The target is a DUF2188 domain-containing protein from Caulobacterales, possibly just one domain of it.

Target sequence: MDVEKPTAMQIIVAWRDNKWVVLRNTTEVGAYAYRMHAMDMARTLSAEAQADGLECYMLVREQNGRWEEYPCPKP

Starting nanobody, numbered sequentially along the chain: EVQLVESGGGLVQPGRSLTLSCAASGFTVSTSLMGWYRQAPGKQRELVAAIVRSIIIYADSVKGRFTISRDNAKNSIYLQMNSLRPEDTALYYCAALPDTPDFKTYWGQGTQVTVSS

Predicted complex (target, then binder):
């Protein structure tokens, strides 16, 4: 059964210009002053991915400019 | 001006290989989040592989068959696609999120890969 759905969700949380920006795939969905709030949005996106049966990939660009791979937050 | 130019697509038989190339200009690939995405007819665009610094991610459907790589001197990324299957048929896009203040994702025009008997 082939269903017309995406197979994965990419979550990006990135520090840029004094804010934490969150992307769902390639679309910005929010910008936050605090990392904790960006991570809350990432948790919401991860729950959406799980509900839709999507693989989840998460990358974080920290304040020092380094990228790190994170496990997607469990709902 | 940021540009991404994909090449290397074509028509191939199942089990064969192709290498896609993406030449970037207007930003530095080595510090950017770079990726390959694909979109089959009637389906949504999906991630195939991504690379940033030393981190590489693959979609489960291509693990073990596809390899993303980066050549910083040529400011390019590549996708080596082995053991191609009909379900890999899609328009393949290079995408970039440059390490710049504007925080904008850029897309190439895509290169078609068709896997058919």
């Amino acid at each position: 059964m082939d269903v017309e759905k995406p197979t994965a969700m990419q979550i990006i949380v990135a520090w840029r210009d004094n804010k934490w920006v969150v992307l769902r795939n390639t679309t910005e969905v929010g910008a936050y002053a605090y990392r904790m709030h960006a991570m809350d949005m990432a948790r919401t996106l991860s729950a959406e991915a799980q509900a839709d049966g999507l693989e989840c990939y998460m990358l974080v660009r920290e304040q020092n400019g380094r990228w790190e791979e994170y496990p997607c937050p469990k709902p | 001006e940021v540009q991404l130019v994909e090449s290397g697509g074509g028509l191939v038989q199942p089990g064969r290989s192709l290498t896609l190339s993406c030449a970037a200009s207007g930003f530095t690939v080595s510090t950017s989040l770079m990726g390959w995405y694909r979109q089959a007819p009637g389906k949504q665009r999906e991630l195939v592989a991504a690379i940033v610094r030393s981190i590489i991610i693959y979609a489960d459907s291509v693990k073990g068959r596809f390899t993303i790589s980066r050549d910083n001197a040529k400011n390019s990324i590549y996708l080596q696609m082995n053991s191609l299957r009909p379900e890999d048929t899609a328009l393949y896009y290079c995408a970039a999120l440059p390490d710049t203040p504007d925080f904008k994702t850029y897309w190439g025009q895509g290169t078609q890969v068709t896997v058919s008997s």

Every structure and every change in binding described here is a computer prediction rather than a measurement.

## Trial 1: Tyr58Ala

We begin in the nanobody's CDR2 with Tyr58Ala, which is predicted to bind about as well as the starting design. Binder residue 58 hydrogen-bonds to the target's Tyr57 through its backbone, and alanine can do that just as tyrosine does. Elsewhere, binder Phe103 picks up a contact with target Ile12. The ring at 58 appears dispensable, and the starting design remains our best so far, the incumbent.

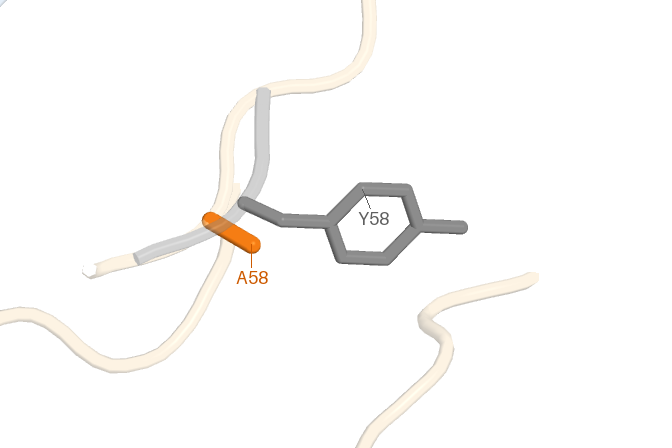
Tyr58Ala, with the old side chain gray and the new one orange; target residues, blue in these close-ups, are too distant to be drawn here. The close-ups each come from a single predicted structure, whose polar contacts are dashed; the description keeps to bonds found in a majority of the models.

## Trial 2: Tyr58Val

At the same position, Tyr58Val also leaves predicted binding essentially unchanged. The backbone hydrogen bond to target Tyr57 survives the branched side chain. Binder Tyr37 gains a contact with target Thr26, while binder Ile57 loses one with target Glu69. We keep the incumbent.

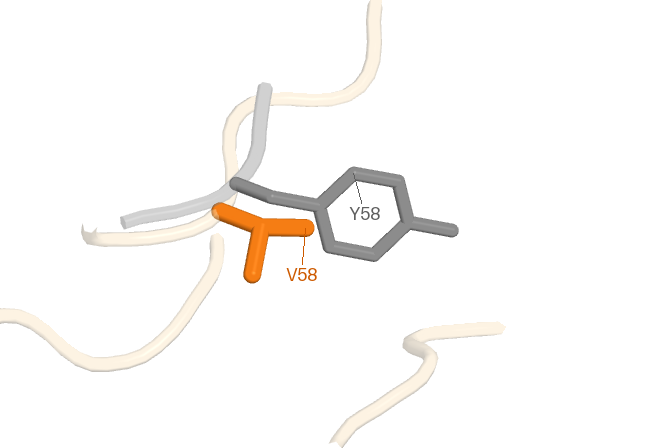
Tyr58Val, with no target residue near enough to be drawn.

## Trial 3: Thr105His

Moving to CDR3, Thr105His is predicted to bind neither better nor worse. Threonine rests against the target's Thr26, and histidine, larger but still polar, does the same. A new contact between binder Glu46 and target Thr7 brings no evident benefit, and the incumbent stays.

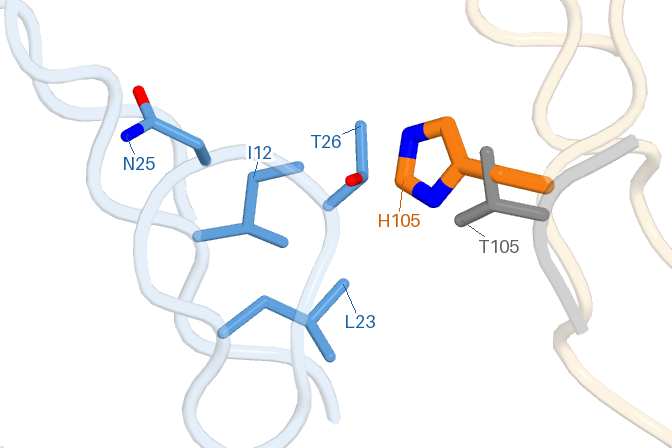
Thr105His beside target Ile12, Leu23, Asn25 and Thr26.

## Trial 4: Arg53Glu

Arg53Glu reverses a charge in CDR2, and this design is predicted to bind better. The arginine only grazes target Gly65 and Trp67. Glutamate settles against target Arg66 and Trp67 and makes a hydrogen bond to the backbone of Trp67. A plausible reading is that we have removed a positive charge from the neighbourhood of a target arginine and supplied a hydrogen-bond acceptor, though we cannot yet separate those effects. Glu53 is carried forward in the new incumbent.

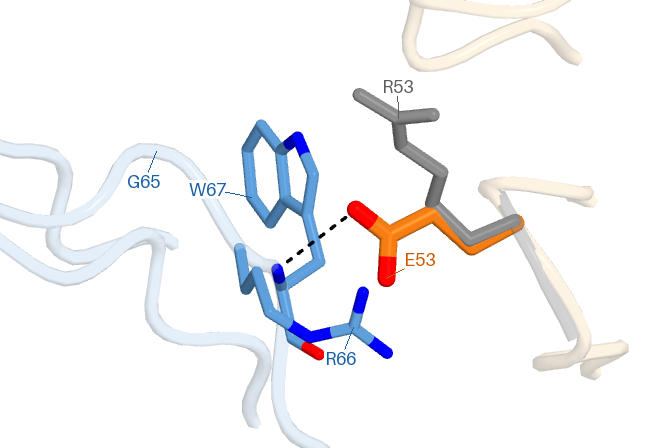
Arg53Glu beside target Gly65, Arg66 and Trp67.

## Trial 5: Glu53Val

Changing that residue again, with Glu53Val, gives a design predicted to bind worse. Valine is short and hydrophobic, with no side-chain atom able to form a hydrogen bond. The glutamate's contacts with target Arg66 and Trp67 disappear, and nothing lasting replaces them. Glu53 stays.

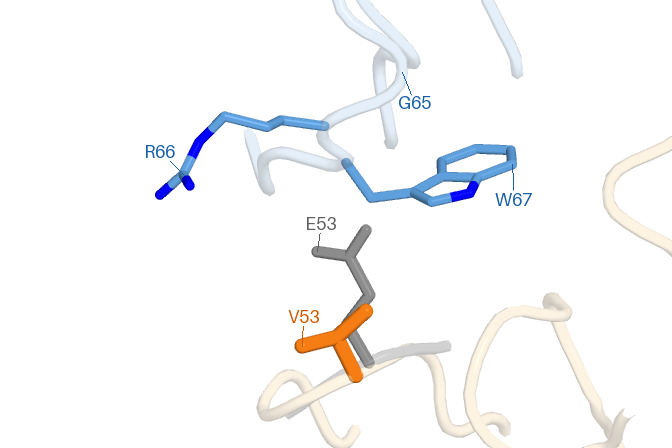
Glu53Val with target Gly65, Arg66 and Trp67.

## Trial 6: Asp99Trp

With Asp99Trp in CDR3, the nanobody is predicted to bind worse than the incumbent. Aspartate forms a salt bridge with the target's Arg61. Tryptophan gives that up and lays its large ring against target Ala14, Arg16, Arg61 and Trp67. Notice that it touches more of the target and still loses, which suggests that this arginine-bearing patch values an opposite charge above extra covered surface.

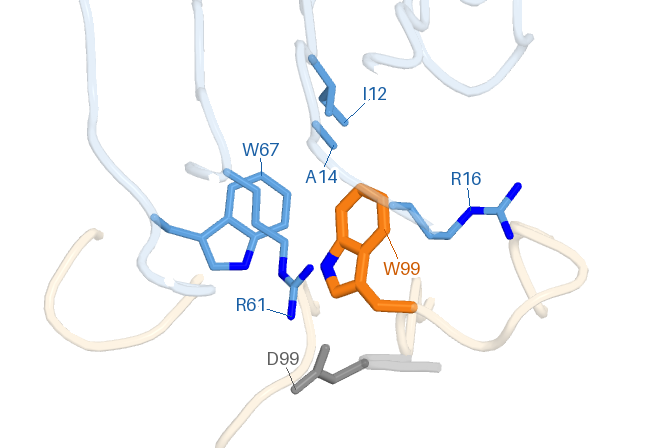
Asp99Trp among target Ile12, Ala14, Arg16, Arg61 and Trp67.

## Trial 7: Ile57Arg

Back in CDR2, Ile57Arg comes out level with the incumbent in predicted binding. The binder's isoleucine makes hydrophobic contact with the target's Tyr57 and Leu59. Arginine stays against the tyrosine, lets go of the leucine and reaches target Glu69 to form a salt bridge. This looks like an even trade of hydrophobic contact for charge pairing, and we retain the isoleucine.

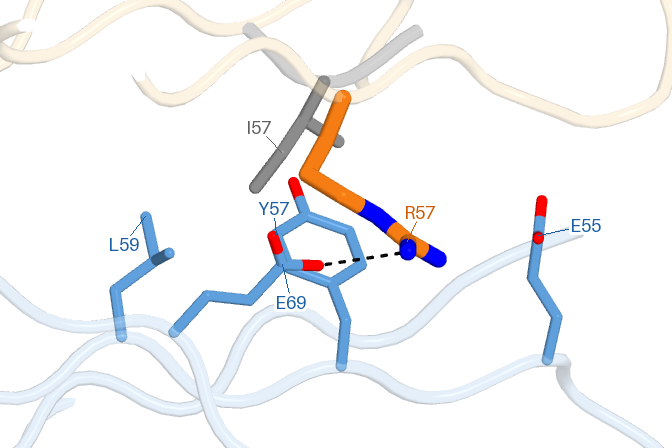
Ile57Arg with target Glu55, Tyr57, Leu59 and Glu69.

## Trial 8: Glu53Ser

The CDR2 substitution Glu53Ser is predicted to bind about as well as the incumbent. Yet serine, like valine, gives up the contacts with target Arg66 and Trp67 and finds no stable partner. So lost contacts alone cannot explain the valine result. Perhaps this site prefers a polar residue without a positive charge, one that is comfortable facing water. The incumbent keeps its glutamate.

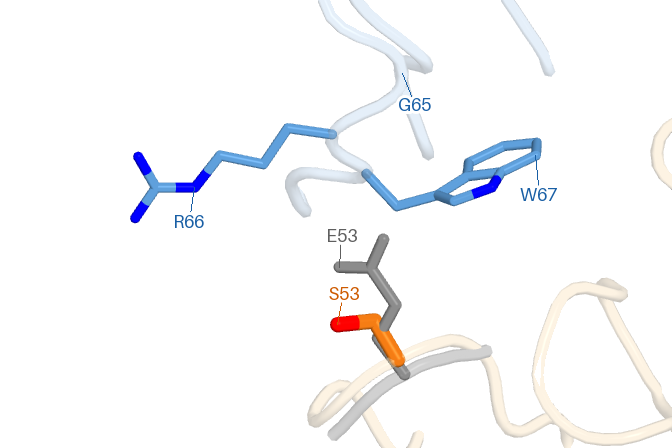
Glu53Ser near target Gly65, Arg66 and Trp67.

## Trial 9: Thr105His with Glu53

Thr105His returns in CDR3, now on a design carrying Glu53, and this time it is predicted to bind better. In this incumbent, threonine only brushes target Leu23 and Thr26, whereas the histidine ring sits firmly against Thr26. The backbone of binder Pro101 also gains a hydrogen bond to target Arg16. Histidine may help here because there is a loose contact to tighten; the same substitution can fare differently in different backgrounds. His105 joins Glu53 in the incumbent.

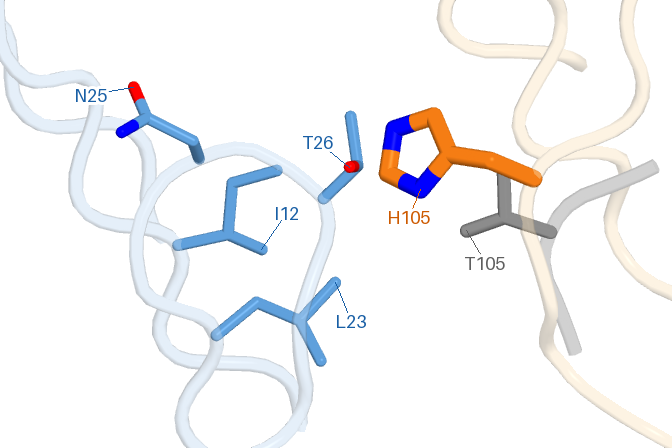
Thr105His with target Ile12, Leu23, Asn25 and Thr26.

## Trial 10: Asp99Leu

Next comes Asp99Leu in CDR3, and the prediction is worse binding. Leucine resembles aspartate in shape but has no charge, so the salt bridge to target Arg61 becomes a simple contact. Its backbone makes a hydrogen bond to target Arg16, while binder Pro101 loses its own bond to that residue. Two quite different hydrophobic replacements have now fallen short, strengthening the inference that the negative charge matters.

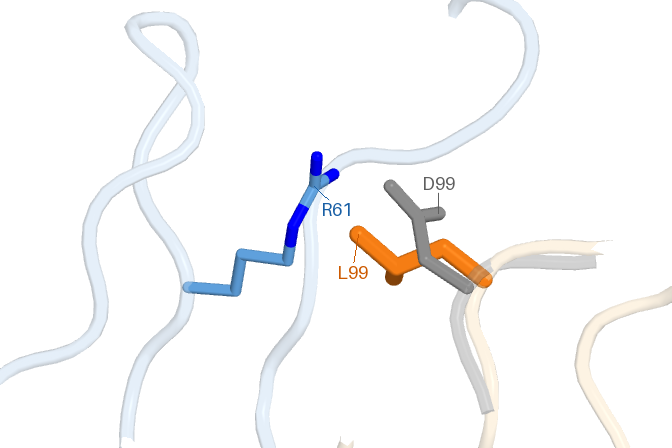
Asp99Leu beside target Arg61.

## Trial 11: Ala59His

Ala59His, in CDR2, makes no appreciable difference to predicted binding. Alanine lies at the fringe of the interface, just reaching target Glu55 and Tyr57. Histidine extends to form a hydrogen bond with target Thr7, and the backbone of binder Asp60 gains one with target Tyr57. New hydrogen bonds need not pay off, possibly because they replace bonds to water. The substitution is not kept.

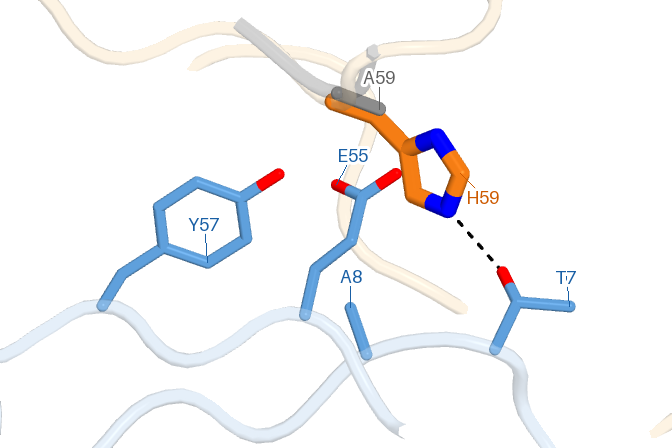
Ala59His with target Thr7, Ala8, Glu55 and Tyr57.

## Trial 12: Leu97Ile

Leu97Ile swaps a CDR3 residue for its isomer, and the result is predicted to bind worse. Leucine lightly touches target Ile12, Leu23 and Trp67; isoleucine grazes only Ile12. Binder Leu47 and Phe103 gain contacts with target Tyr57 and Trp67, respectively, but binder Pro101 loses its backbone hydrogen bond to target Arg16. Isoleucine branches closer to the backbone, which may fit this hydrophobic patch less well or disturb the loop. We keep leucine.

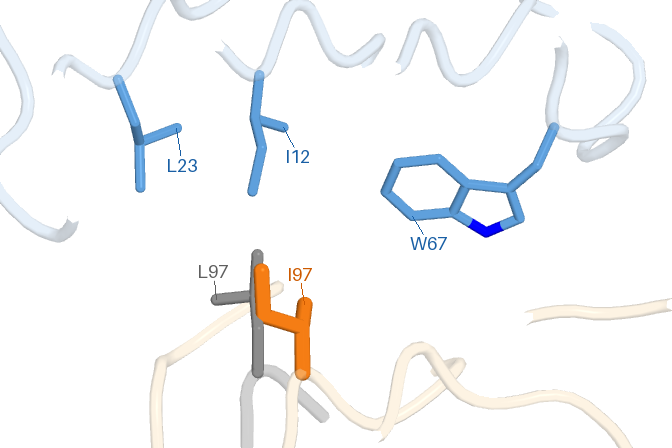
Leu97Ile near target Ile12, Leu23 and Trp67.

## Trial 13: Asp102Glu

Further along CDR3, Asp102Glu is predicted to bind much like the incumbent. Both acids make only glancing contact with target Arg16. The charge is preserved and the extra length creates no salt bridge, so the incumbent stands.

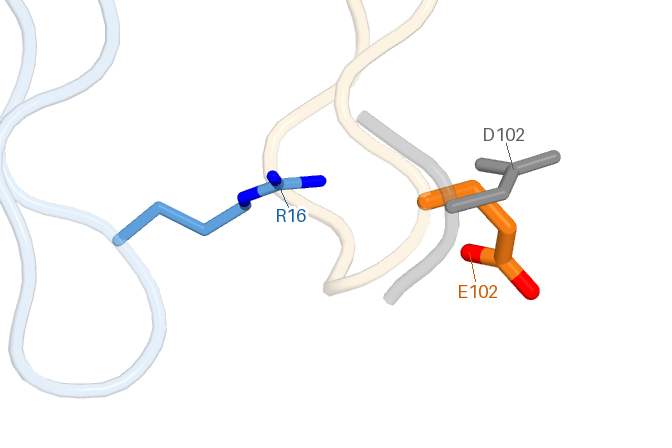
Asp102Glu near target Arg16.

## Trial 14: Ala59Thr

In CDR2 we now have Ala59Thr, which is predicted to bind far better. Locally, little changes: threonine skims target Glu55 and Tyr57, as alanine does, and adds a light touch on target Ala8. The larger differences are in the binder's framework, where Gly42 and Gln44 form backbone-to-backbone hydrogen bonds with target Glu4, and Glu46 comes against target Pro6.

A small, branched residue at 59 may help seat the framework against the target's N-terminal stretch in a way that alanine and histidine do not. That is an inference, since threonine's own contacts do not explain so large a gain. Thr59 enters the incumbent.

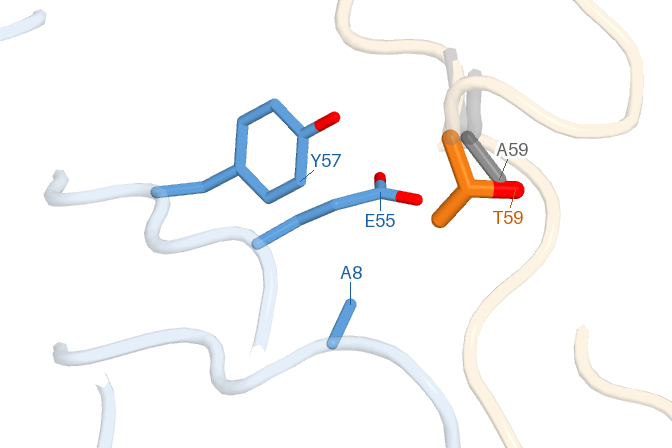
Ala59Thr with target Ala8, Glu55 and Tyr57.

## Trial 15: Leu97Arg

Leu97Arg puts a positive charge into CDR3, and the design is predicted to bind far worse. The nanobody adopts a different pose. Where leucine lies near target Ile12, Leu23 and Trp67, arginine ends up against target Tyr57, in a salt bridge with target Glu69. The original hydrophobic surroundings probably cannot accommodate a long, charged side chain, and a salt bridge in another pose does not make up for it. Leu97 stays.

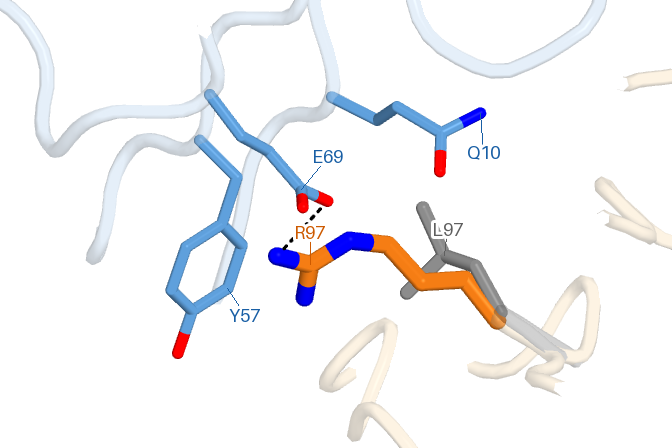
Leu97Arg with target Gln10, Tyr57 and Glu69, the old binder superimposed on the new pose.

## Trial 16: Tyr58Met

With Tyr58Met in CDR2, predicted binding holds steady. The backbone hydrogen bond to target Tyr57 gives way to a faint contact, so even that bond seems dispensable in this design. Alanine, valine and methionine have all been tolerated here without a gain, and the incumbent keeps its tyrosine.

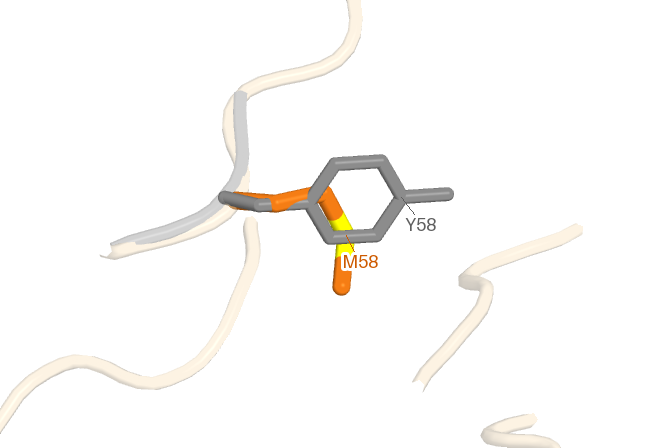
Tyr58Met, with no target residue close enough to appear.

## Trial 17: Glu53Trp

Glu53Trp, also in CDR2, is predicted to bind worse. Tryptophan still leans on target Arg66, but loses both the contact with target Trp67 and the hydrogen bond to its backbone. Alongside valine, this suggests that hydrophobic side chains, small or large, suit the site less well than glutamate or serine. We keep Glu53.

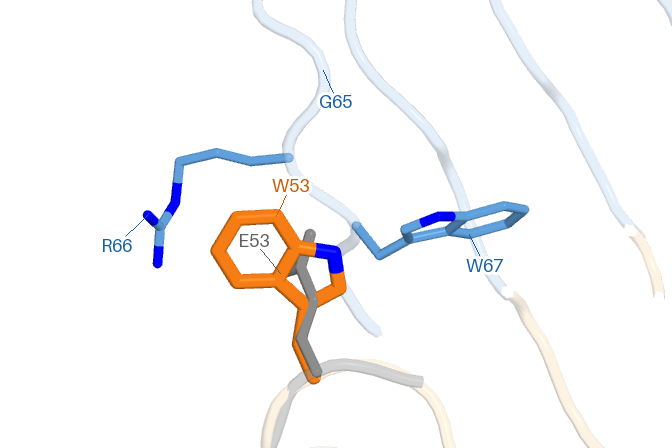
Glu53Trp beside target Gly65, Arg66 and Trp67.

## Trial 18: Ile57Pro

The CDR2 substitution Ile57Pro yields a design predicted to bind far worse. Isoleucine lies against target Tyr57 and Leu59; proline meets target Leu59 and Trp67, and the pose shifts. The framework contacts that arrived with Thr59 vanish: binder Gly42 and Gln44 release target Glu4, and binder Glu46 leaves target Pro6. Since arginine is tolerated at 57, the likely trouble is proline's backbone, which is constrained and lacks an amide hydrogen. The incumbent is unchanged.

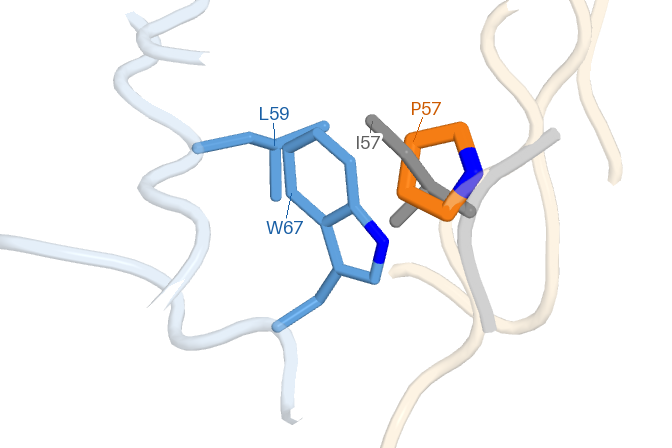
Ile57Pro with target Leu59 and Trp67, the old binder superimposed on the new pose.

## What this target wants

The best design carries Arg53Glu, Ala59Thr and Thr105His. It is predicted to bind far better than the starting nanobody, and its interface is modelled with confidence.

Final sequence: EVQLVESGGGLVQPGRSLTLSCAASGFTVSTSLMGWYRQAPGKQRELVAAIVESIIIYTDSVKGRFTISRDNAKNSIYLQMNSLRPEDTALYYCAALPDTPDFKHYWGQGTQVTVSS

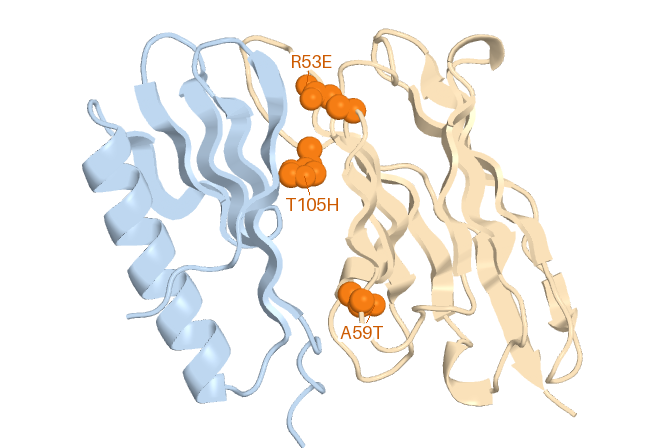
The final complex, with the target pale blue, the binder pale orange and the side chains that differ from the start shown as orange spheres.

So what do the predictions favor? First, hydrophobic cover for the target's strands. Binder Leu33, Val52, Ile55 and Ile57 together cover target Ile12, Tyr57, Leu59 and Trp67, while binder Phe103 lies across target Ala14, Arg16, Val21 and Leu23. Of these binder positions only 57 is varied, so the case for the others rests on the modelled structure.

Second, they favor polar partners near the target's arginines. Binder Asp99 pairs with target Arg16 and Arg61, and the backbones of binder Pro98 and Thr100 also hold Arg16. At binder position 53, beside target Arg66, glutamate is favored, with serine about as good.

Third, they favor engaging the target's loops. Histidine at binder position 105, helpful in the design carrying Glu53, joins binder Tyr37 and Trp107 around target Thr26. Threonine at binder position 59 brings the largest predicted gain, apparently indirectly, with the framework from Gly42 to Glu46 lying along the target's N-terminal stretch.

The predictions leave some freedom in the binder: several side chains at 58, either acid at 102, and arginine at 57. They argue against hydrophobic residues at 53 or 99, arginine at 53, proline at 57, and replacing Leu97 with either isoleucine or arginine, however light that leucine's contacts look.